A nanobody against an Alicyclobacillus glutaredoxin family protein

The starting design is a nanobody modelled against a glutaredoxin family protein from Alicyclobacillus.

Target: MSSNPRVVVYSSPTCSDCNAGKKFLTEHNIDYVDHDVSQQSEADALKKLTGKSIVPTFVINDKILYGFAASREEIEGLLLKSRS

Starting nanobody: QVQLQESGGGLEQAGDSLRLSCAASGLTSSDNRFGWFRQAPGKEREFVAYINIRYGSTYYTNSVKGRFTISRDNAKNTVYLQMNSLKPEDTAVYYCARRLAAGAVPYAENYNYWGQGTQVTVSS

Backbone model:
């Protein structure tokens, strides 16, 4: 059984899908690194990493997933299966 | 009452290694989330590293990845920061901190308890 996965989120505070994703992580006691793309340097870093400006972007271990609602089932599989 | 005491700071040369310790007392079973932050002169306190000791998960700011390792002693009450390949830009006061709630790791305002800090100075 693998250890808890690494979770990184690129987000904006005004993005409702971002906030839903963050709420999901918090409700499941999942720690994550948040990169607030309202700061230009973080927005530039996201573009450099993915070639896109999509929020939320999740990086779970090495897997990049775009959108919380759009990726919810896969995010749950990555984060909740490894903890059961 | 949770108390955190950092130690191990000092003067090092670039390329050297140094291990910081964060001795914690007053912990309960819910005290699983610890971080290291640093503050250079004239700058804001910045996130360095984080550990959740229950799950073993760790996070690092990009500038220290591959050089710094956060860990925990078997004694449970001490969190370490191993700093390898030190650079002058690592010069700062290093603070240990603890938080109760899960969530976004790099934001200092989410940490409830802080140590006094230990100075690390790296000369070229």
């Amino acid at each position: 059984m693998s250890s808890n996965p690494r979770v990184v989120v690129y987000s904006s505070p005004t993005c409702s899908d971002c906030n839903a994703g963050k709420k999901f992580l918090t409700e499941h006691n999942i720690d994550y690194v948040d990169h607030d793309v309202s700061q230009q340097s973080e927005a530039d870093a996201l573009k450099k990493l993915t070639g896109k400006s999509i929020v939320p972007t999740f990086v779970i271990n090495d897997k990049i997933l775009y959108g919380f609602a759009a990726s919810r089932e896969e995010i749950e599989g990555l984060l909740l299966k490894s903890r059961s | 009452q949770v108390q955190l005491q950092e130690s191990g700071g000092g003067l090092e040369q670039a390329g050297d290694s140094l291990r910081l310790s964060c001795a914690a007392s007053g912990l309960t079973s819910s005290d699983n989330r610890f971080g290291w932050f640093r503050q250079a002169p004239g700058k804001e306190r910045e996130f360095v590293a984080y550990i959740n000791i229950r799950y073993g998960s760790t996070y690092y700011t990009n500038s220290v990845k591959g050089r710094f390792t956060i860990s925990r002693d078997n004694a449970k009450n001490t969190v370490y920061l191993q700093m390898n390949s030190l650079k002058p830009e690592d010069t700062a006061v290093y603070y240990c901190a603890r938080r109760l709630a899960a969530g976004a790791v790099p934001y200092a305002e989410n940490y409830n308890y802080w140590g006094q800090g230990t100075q690390v100075t790296v000369s070229s």

Numbering is sequential along each chain, and mutations are always in the binder. Binder R33 in CDR1, with Y50 and N52 in CDR2, converges on target D31. Binder Y59 lies across target R6 and V33, while CDR3 pairs its backbone with target Y32 and reaches target D34. All structures and binding outcomes here are computed, with no measurements behind them. Each design is compared with the incumbent, the best so far.

Binder R33 salt-bridges target D31, and binder Y55 packs against target N4 and hydrogen-bonds target R83. If we introduce R33N+Y55L, does predicted binding go down? Yes, it drops, and no reliable pose emerges. Losing the charge pair is a plausible cause, though the two mutations are not separated.

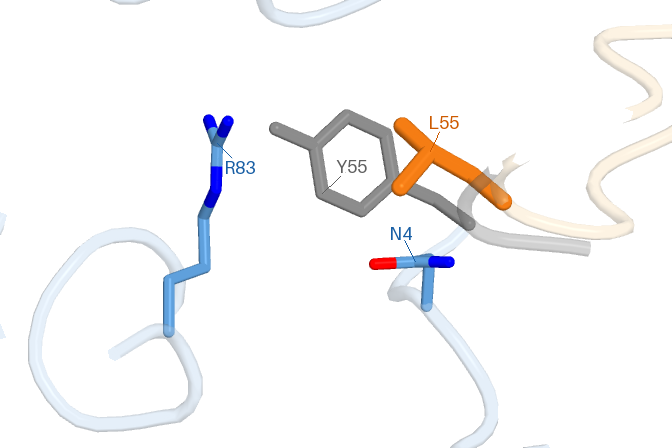
Y55L near target N4 and R83, with the old side chain gray, the new one orange and target residues blue. The close-ups each come from a single predicted structure, whose polar contacts are dashed; the description keeps to bonds found in a majority of the models.

Binder Y50 hydrogen-bonds and packs against target D31. What does Y50W do to predicted binding? It strengthens it greatly, making this the incumbent. Tryptophan keeps the packing without the hydrogen bond. Binder N52 lets go of target D31, but binder R33 and G103 gain contacts with it. Aromatic packing seems to serve better here than a hydroxyl.

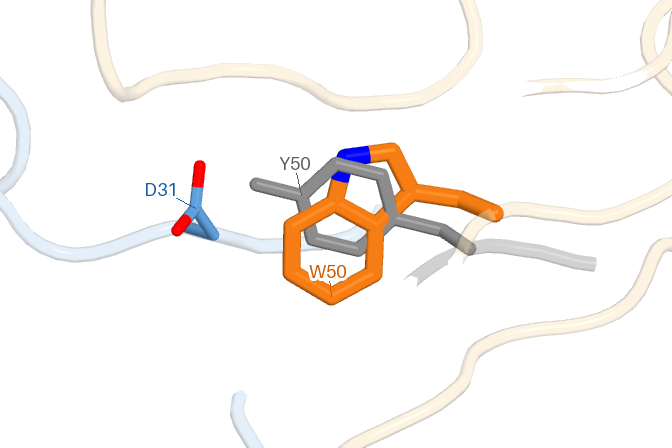
Y50W beside target D31.

Binder W50 rests on target D31, A102 on target N29 and I30, and Y107 hydrogen-bonds target D34. Could W50Y+A102S+Y107K cost the binder some grip? Yes, the predicted grip loosens sharply, leaving no dependable pose. Undoing the previous gain probably contributes, but the CDR3 mutations may too.

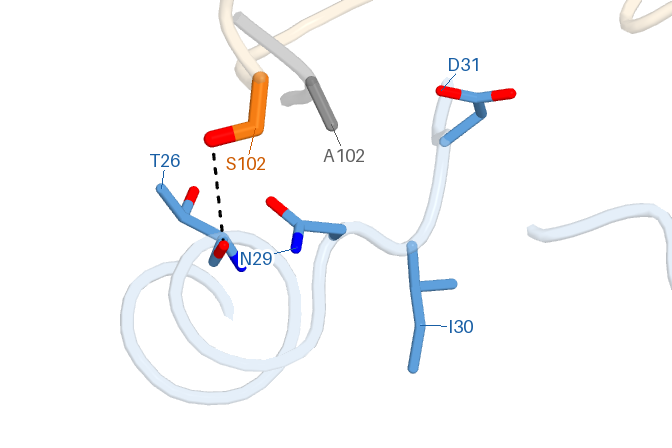
A102S near target T26, N29, I30 and D31.

Binder S57 in CDR2 has no stable target contact. What's the verdict on S57L? Indifferent: predicted binding hardly changes, and the incumbent stays. Leucine reaches target R6, but that packing apparently adds little here.

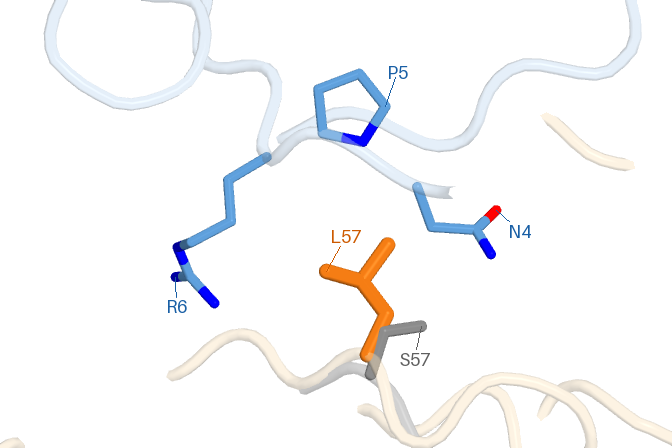
S57L near target N4, P5 and R6.

Binder Y55 grazes target N4, and Y107 bonds to target D34. Binder Y59 covers target R6, Y32 and V33 and hydrogen-bonds the backbone of target V7 and D31. What's the predicted effect of Y55M+Y59D+Y107F? Negative, and strongly so, with no trustworthy pose. Aspartate may be unwelcome near acidic target D31, and phenylalanine lacks tyrosine's hydroxyl, but neither is tested alone.

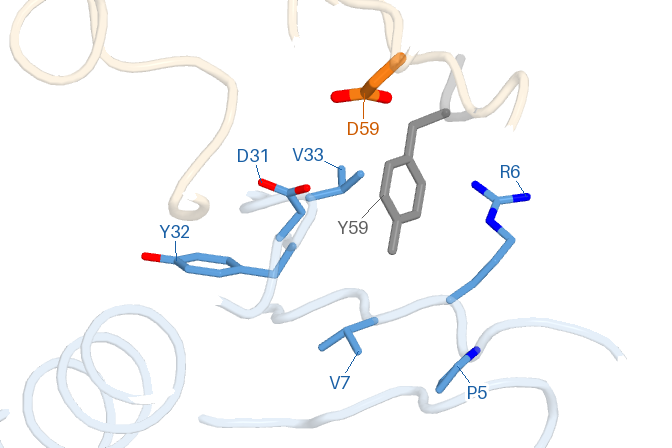
Y59D near target R6, V7, D31, Y32 and V33.

Binder W50 packs against target D31, Y55 skims target N4, and P106 in CDR3 brushes target Y32, V33 and D34. With W50F+Y55L+P106G, does predicted binding go down? No, it rises greatly, and all three enter the incumbent. Phenylalanine keeps the packing, leucine stays peripheral, and glycine makes no lasting contact. Binder N52 regains its bond to target D31 as G103 loses its own. A smaller ring or a freer loop might help; the credit cannot be divided.

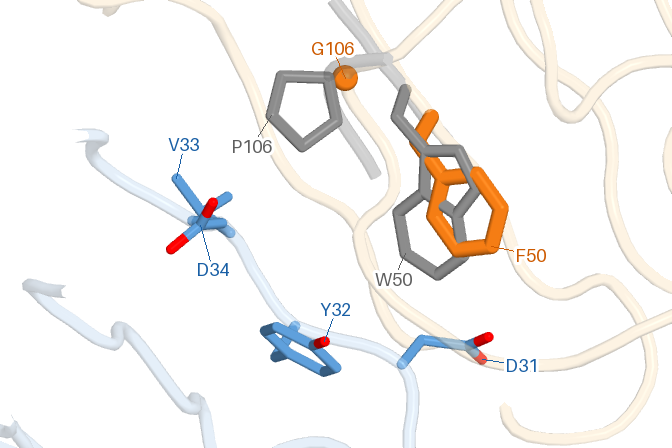
W50F+P106G near target D31, Y32, V33 and D34.

Binder N52 hydrogen-bonds target D31. What does N52R do to predicted binding? It weakens it greatly, and the complex cannot be placed with confidence. Arginine looks a natural partner for aspartate, and the contacts do not explain the loss.

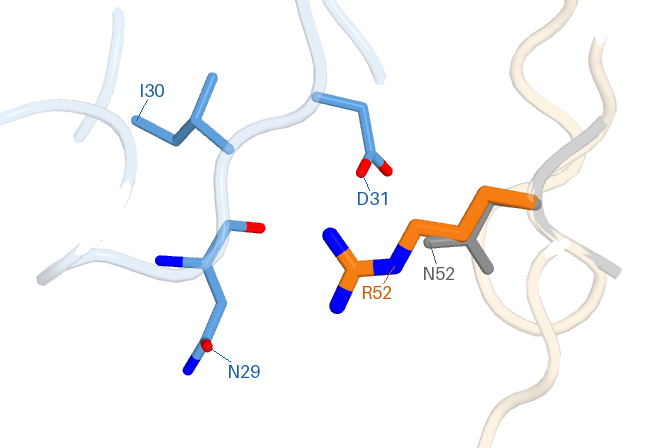
N52R laid onto the incumbent's pose near target N29, I30 and D31.

Binder L55 grazes target N4, G103 pairs backbones with target Y32, and Y107 bonds to target D34. Could L55I+G103V+Y107H cost some grip? Yes, the predicted grip is far looser. Isoleucine packs against target N4 and binder R99 finds target D31, but valine and histidine make only glancing contacts. The lost CDR3 hydrogen bonds probably outweigh the gains.

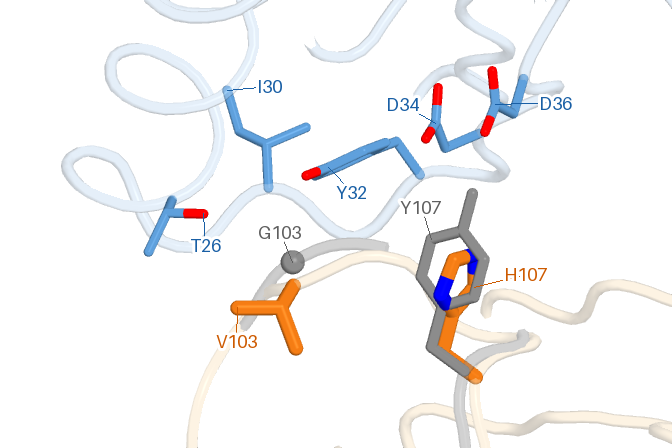
G103V+Y107H near target T26, I30, Y32, D34 and D36.

Binder F50 packs against target D31, G56 skims target N4, and A102 rests on target N29 and I30. What's the verdict on F50L+G56S+A102G? Unfavorable: weaker predicted binding. Leucine and serine hold no contact, glycine bonds to target N29 through its backbone, and binder Y59 loses target V7 and Y32. New backbone bonds seem not to repay the lost packing.

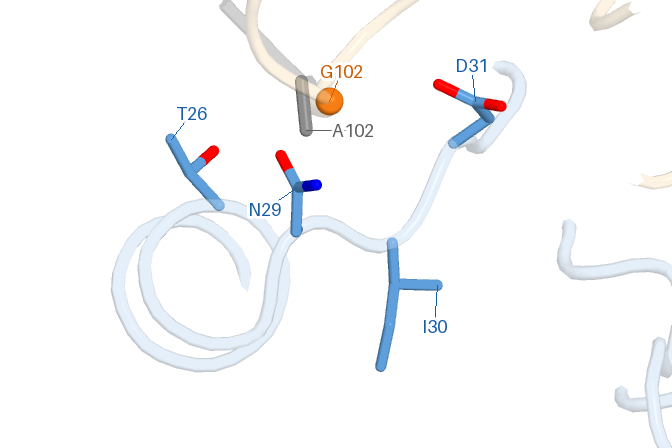
A102G near target T26, N29, I30 and D31.

Binder F50 lies against target D31, and L55 brushes target N4. What's the predicted effect of F50Y+L55Y? Negative, by a wide margin. Y55 packs against target S2 and N4, and Y50 hydrogen-bonds target D31, while binder R33 stops packing there. The hydroxyl may disturb that cluster, consistent with Y50W, though position 55 could share the blame.

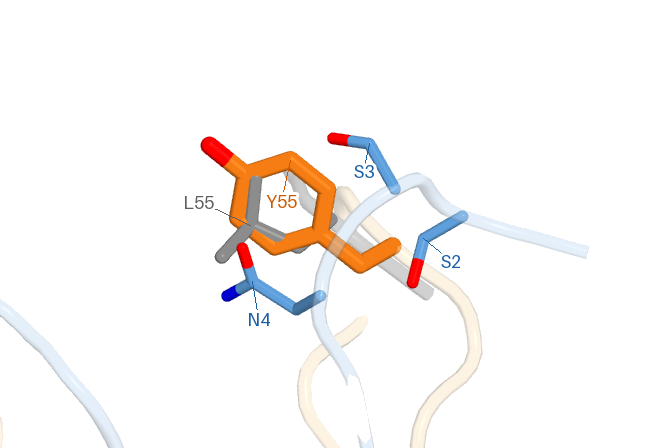
L55Y near target S2, S3 and N4.

Binder L55 grazes target N4, T58's backbone bonds to target R6, and Y59 spans target R6, D31, Y32 and V33 with two hydrogen bonds to target backbone. If we introduce L55N+T58W+Y59L, does predicted binding go down? No, it holds about steady, and the incumbent stays. N55 bonds to target N4, W58 packs against target R6, and L59 covers the same four residues as tyrosine. Position 59's hydrogen bonds appear dispensable, at least in this company.

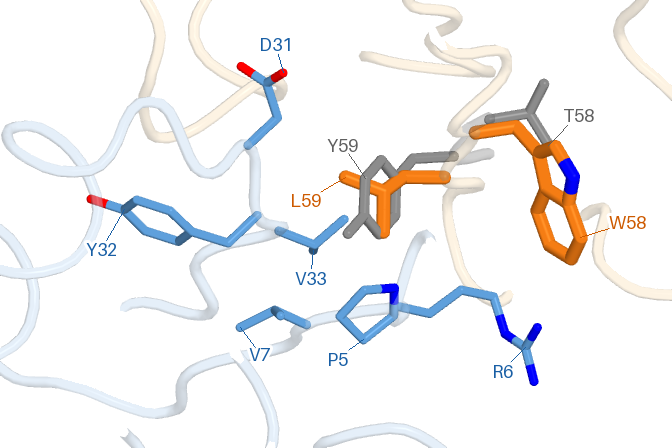
T58W+Y59L near target R6, V7, D31, Y32 and V33.

The incumbent's Y59 still spans those four target residues. What does Y59N do to predicted binding? It weakens it greatly. Asparagine keeps only target V33, and binder A102 slips off target I30. Set beside leucine, this suggests that broad nonpolar coverage is what matters.

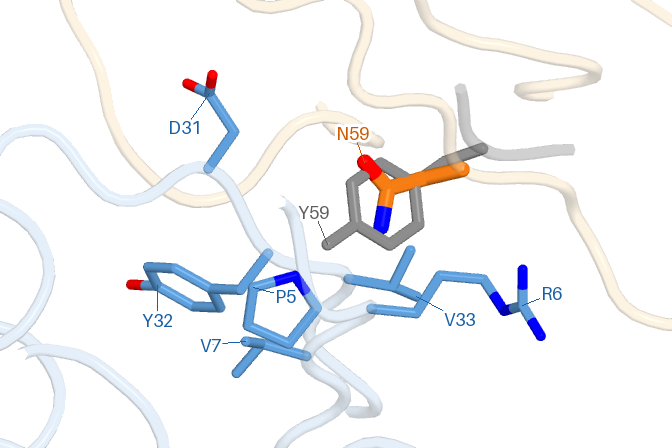
Y59N near target R6, V7, D31, Y32 and V33.

Binder S57 now skims target N4, while Y59 covers its usual patch. Could S57N+Y59W cost some grip? Yes, the predicted grip loosens. Asparagine hydrogen-bonds target N4, and tryptophan packs against target R6, V7, V8 and V33 but leaves target D31 and Y32. Where the side chain lands may matter more than its bulk.

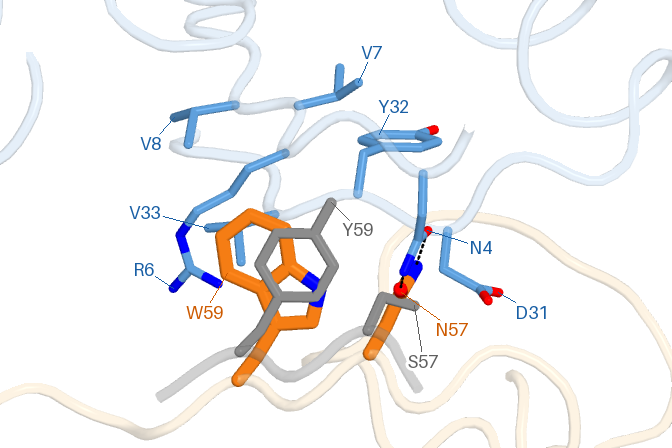
S57N+Y59W near target N4, R6, V7, V8, D31, Y32 and V33.

Binder R33 salt-bridges target D31, while G103 pairs backbones with target Y32 and A104 packs against it. What's the verdict on R33Y+G103T+A104V? Unfavorable: far weaker predicted binding, without a credible pose. The positive charge is gone, and branched side chains may crowd CDR3; either could be responsible.

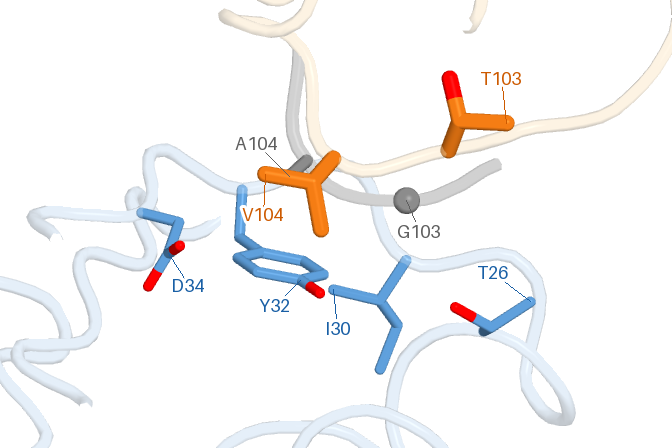
G103T+A104V laid onto the incumbent's pose near target T26, I30, Y32 and D34.

Binder F50 packs against target D31, and L55 and S57 both brush target N4. What's the predicted effect of F50H+L55D+S57F? Negative, heavily. Histidine trades packing for a hydrogen bond to target D31, aspartate's backbone bonds to target N4, and phenylalanine stays marginal. Binder Y59 and V105 lose their packing against target Y32. Again a hydrogen bond from position 50 seems a poor bargain, though it is not isolated.

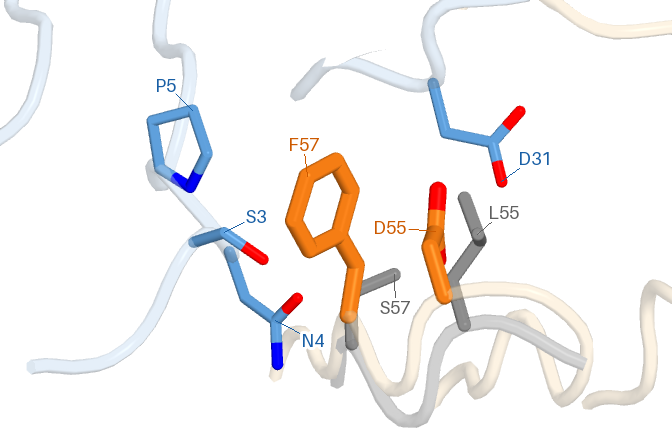
L55D+S57F near target S3, N4, P5 and D31.

Binder N52 hydrogen-bonds target D31, and S57 grazes target N4. With N52R+S57L, does predicted binding go down? No, it goes up, and this becomes the incumbent. Arginine salt-bridges target D31 and bonds to the backbone of target N29, while leucine lightly touches target N4, R6 and D31. N52R alone was very harmful, and S57L was neutral in an earlier incumbent, so the pair appears to cooperate. Leucine may help seat the arginine, though the contacts do not show how.

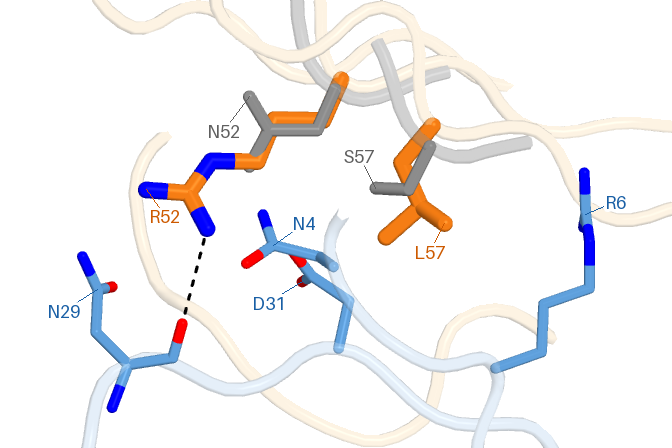
N52R+S57L near target N4, R6, N29 and D31.

Binder R33 salt-bridges and packs against target D31 and hydrogen-bonds target N29. What does R33H do to predicted binding? It weakens it greatly. Histidine scarcely reaches target D31, the pose shifts, and binder Y59, A102 and V105 each lose some packing. Arginine's length and charge probably anchor the arrangement, even with binder R52 present.

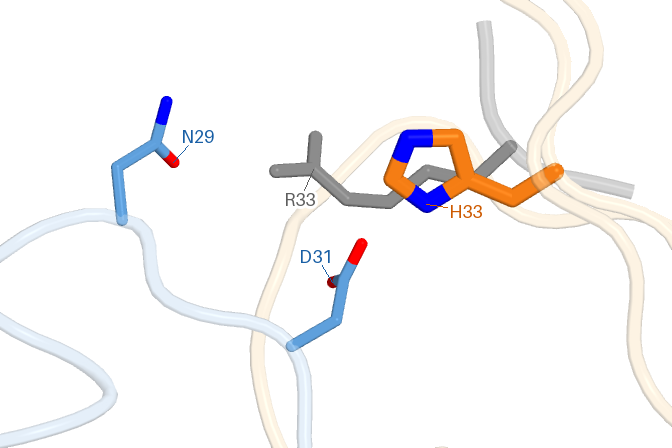
R33H near target N29 and D31.

The binder's own D31, in CDR1, skims target N29; its R33 holds target D31, and its Y107 bonds to target D34. Could D31N+R33H+Y107R cost some grip? Yes, the predicted grip loosens sharply. N31 makes no stable contact, and H33 only grazes target D31. R107 salt-bridges target D34 but sits near the like charge of target K22. R33H alone causes a large loss, so the other mutations are hard to judge.

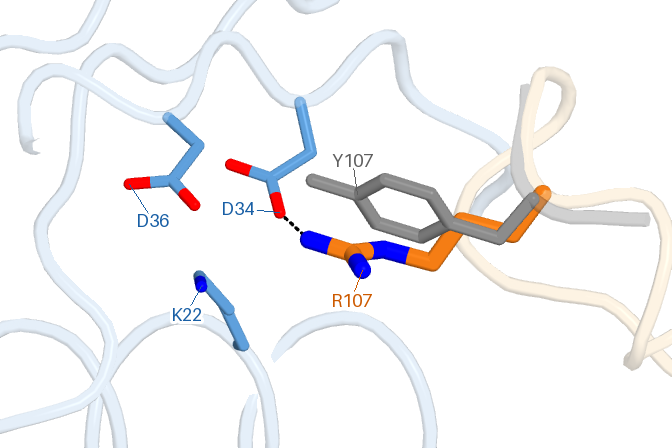
Y107R near target K22, D34 and D36.

The best design is the incumbent that gained N52R+S57L. It carries Y50F+N52R+Y55L+S57L+P106G relative to the start and is predicted to bind far better, with a confidently modelled interface.

Final nanobody: QVQLQESGGGLEQAGDSLRLSCAASGLTSSDNRFGWFRQAPGKEREFVAFIRIRLGLTYYTNSVKGRFTISRDNAKNTVYLQMNSLKPEDTAVYYCARRLAAGAVGYAENYNYWGQGTQVTVSS

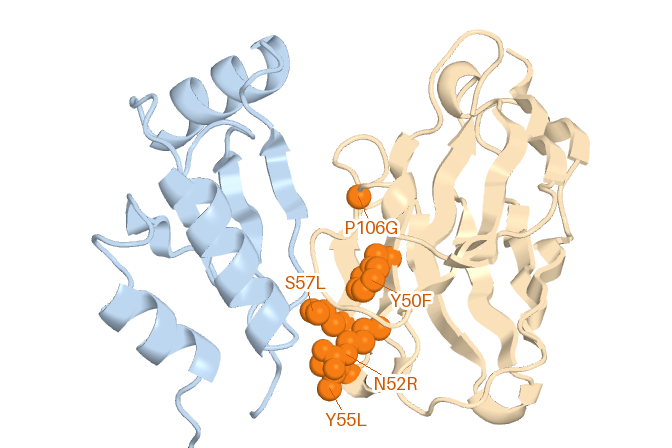
The final complex, with the target pale blue, the binder pale orange and side chains that differ from the start as orange spheres.

The predictions favor a binder built around target D31. Keep arginine at binder position 33, and pack against the aspartate with phenylalanine or tryptophan at 50. A second arginine at 52 is favored when paired with leucine at 57, and disfavored alone. Position 59 wants tyrosine, or perhaps leucine, spanning target R6, D31, Y32 and V33; avoid short polar side chains there. Position 55 lies at the rim, where leucine serves.

In CDR3, the predictions favor small residues at 102 to 104, backbone pairing of G103 and V105 with target Y32, and tyrosine at 107 against target D34, although those side chains were only changed in combinations. Avoid branching at 103, tyrosine or histidine at 50, and trading central packing for extra hydrogen bonds at the edge.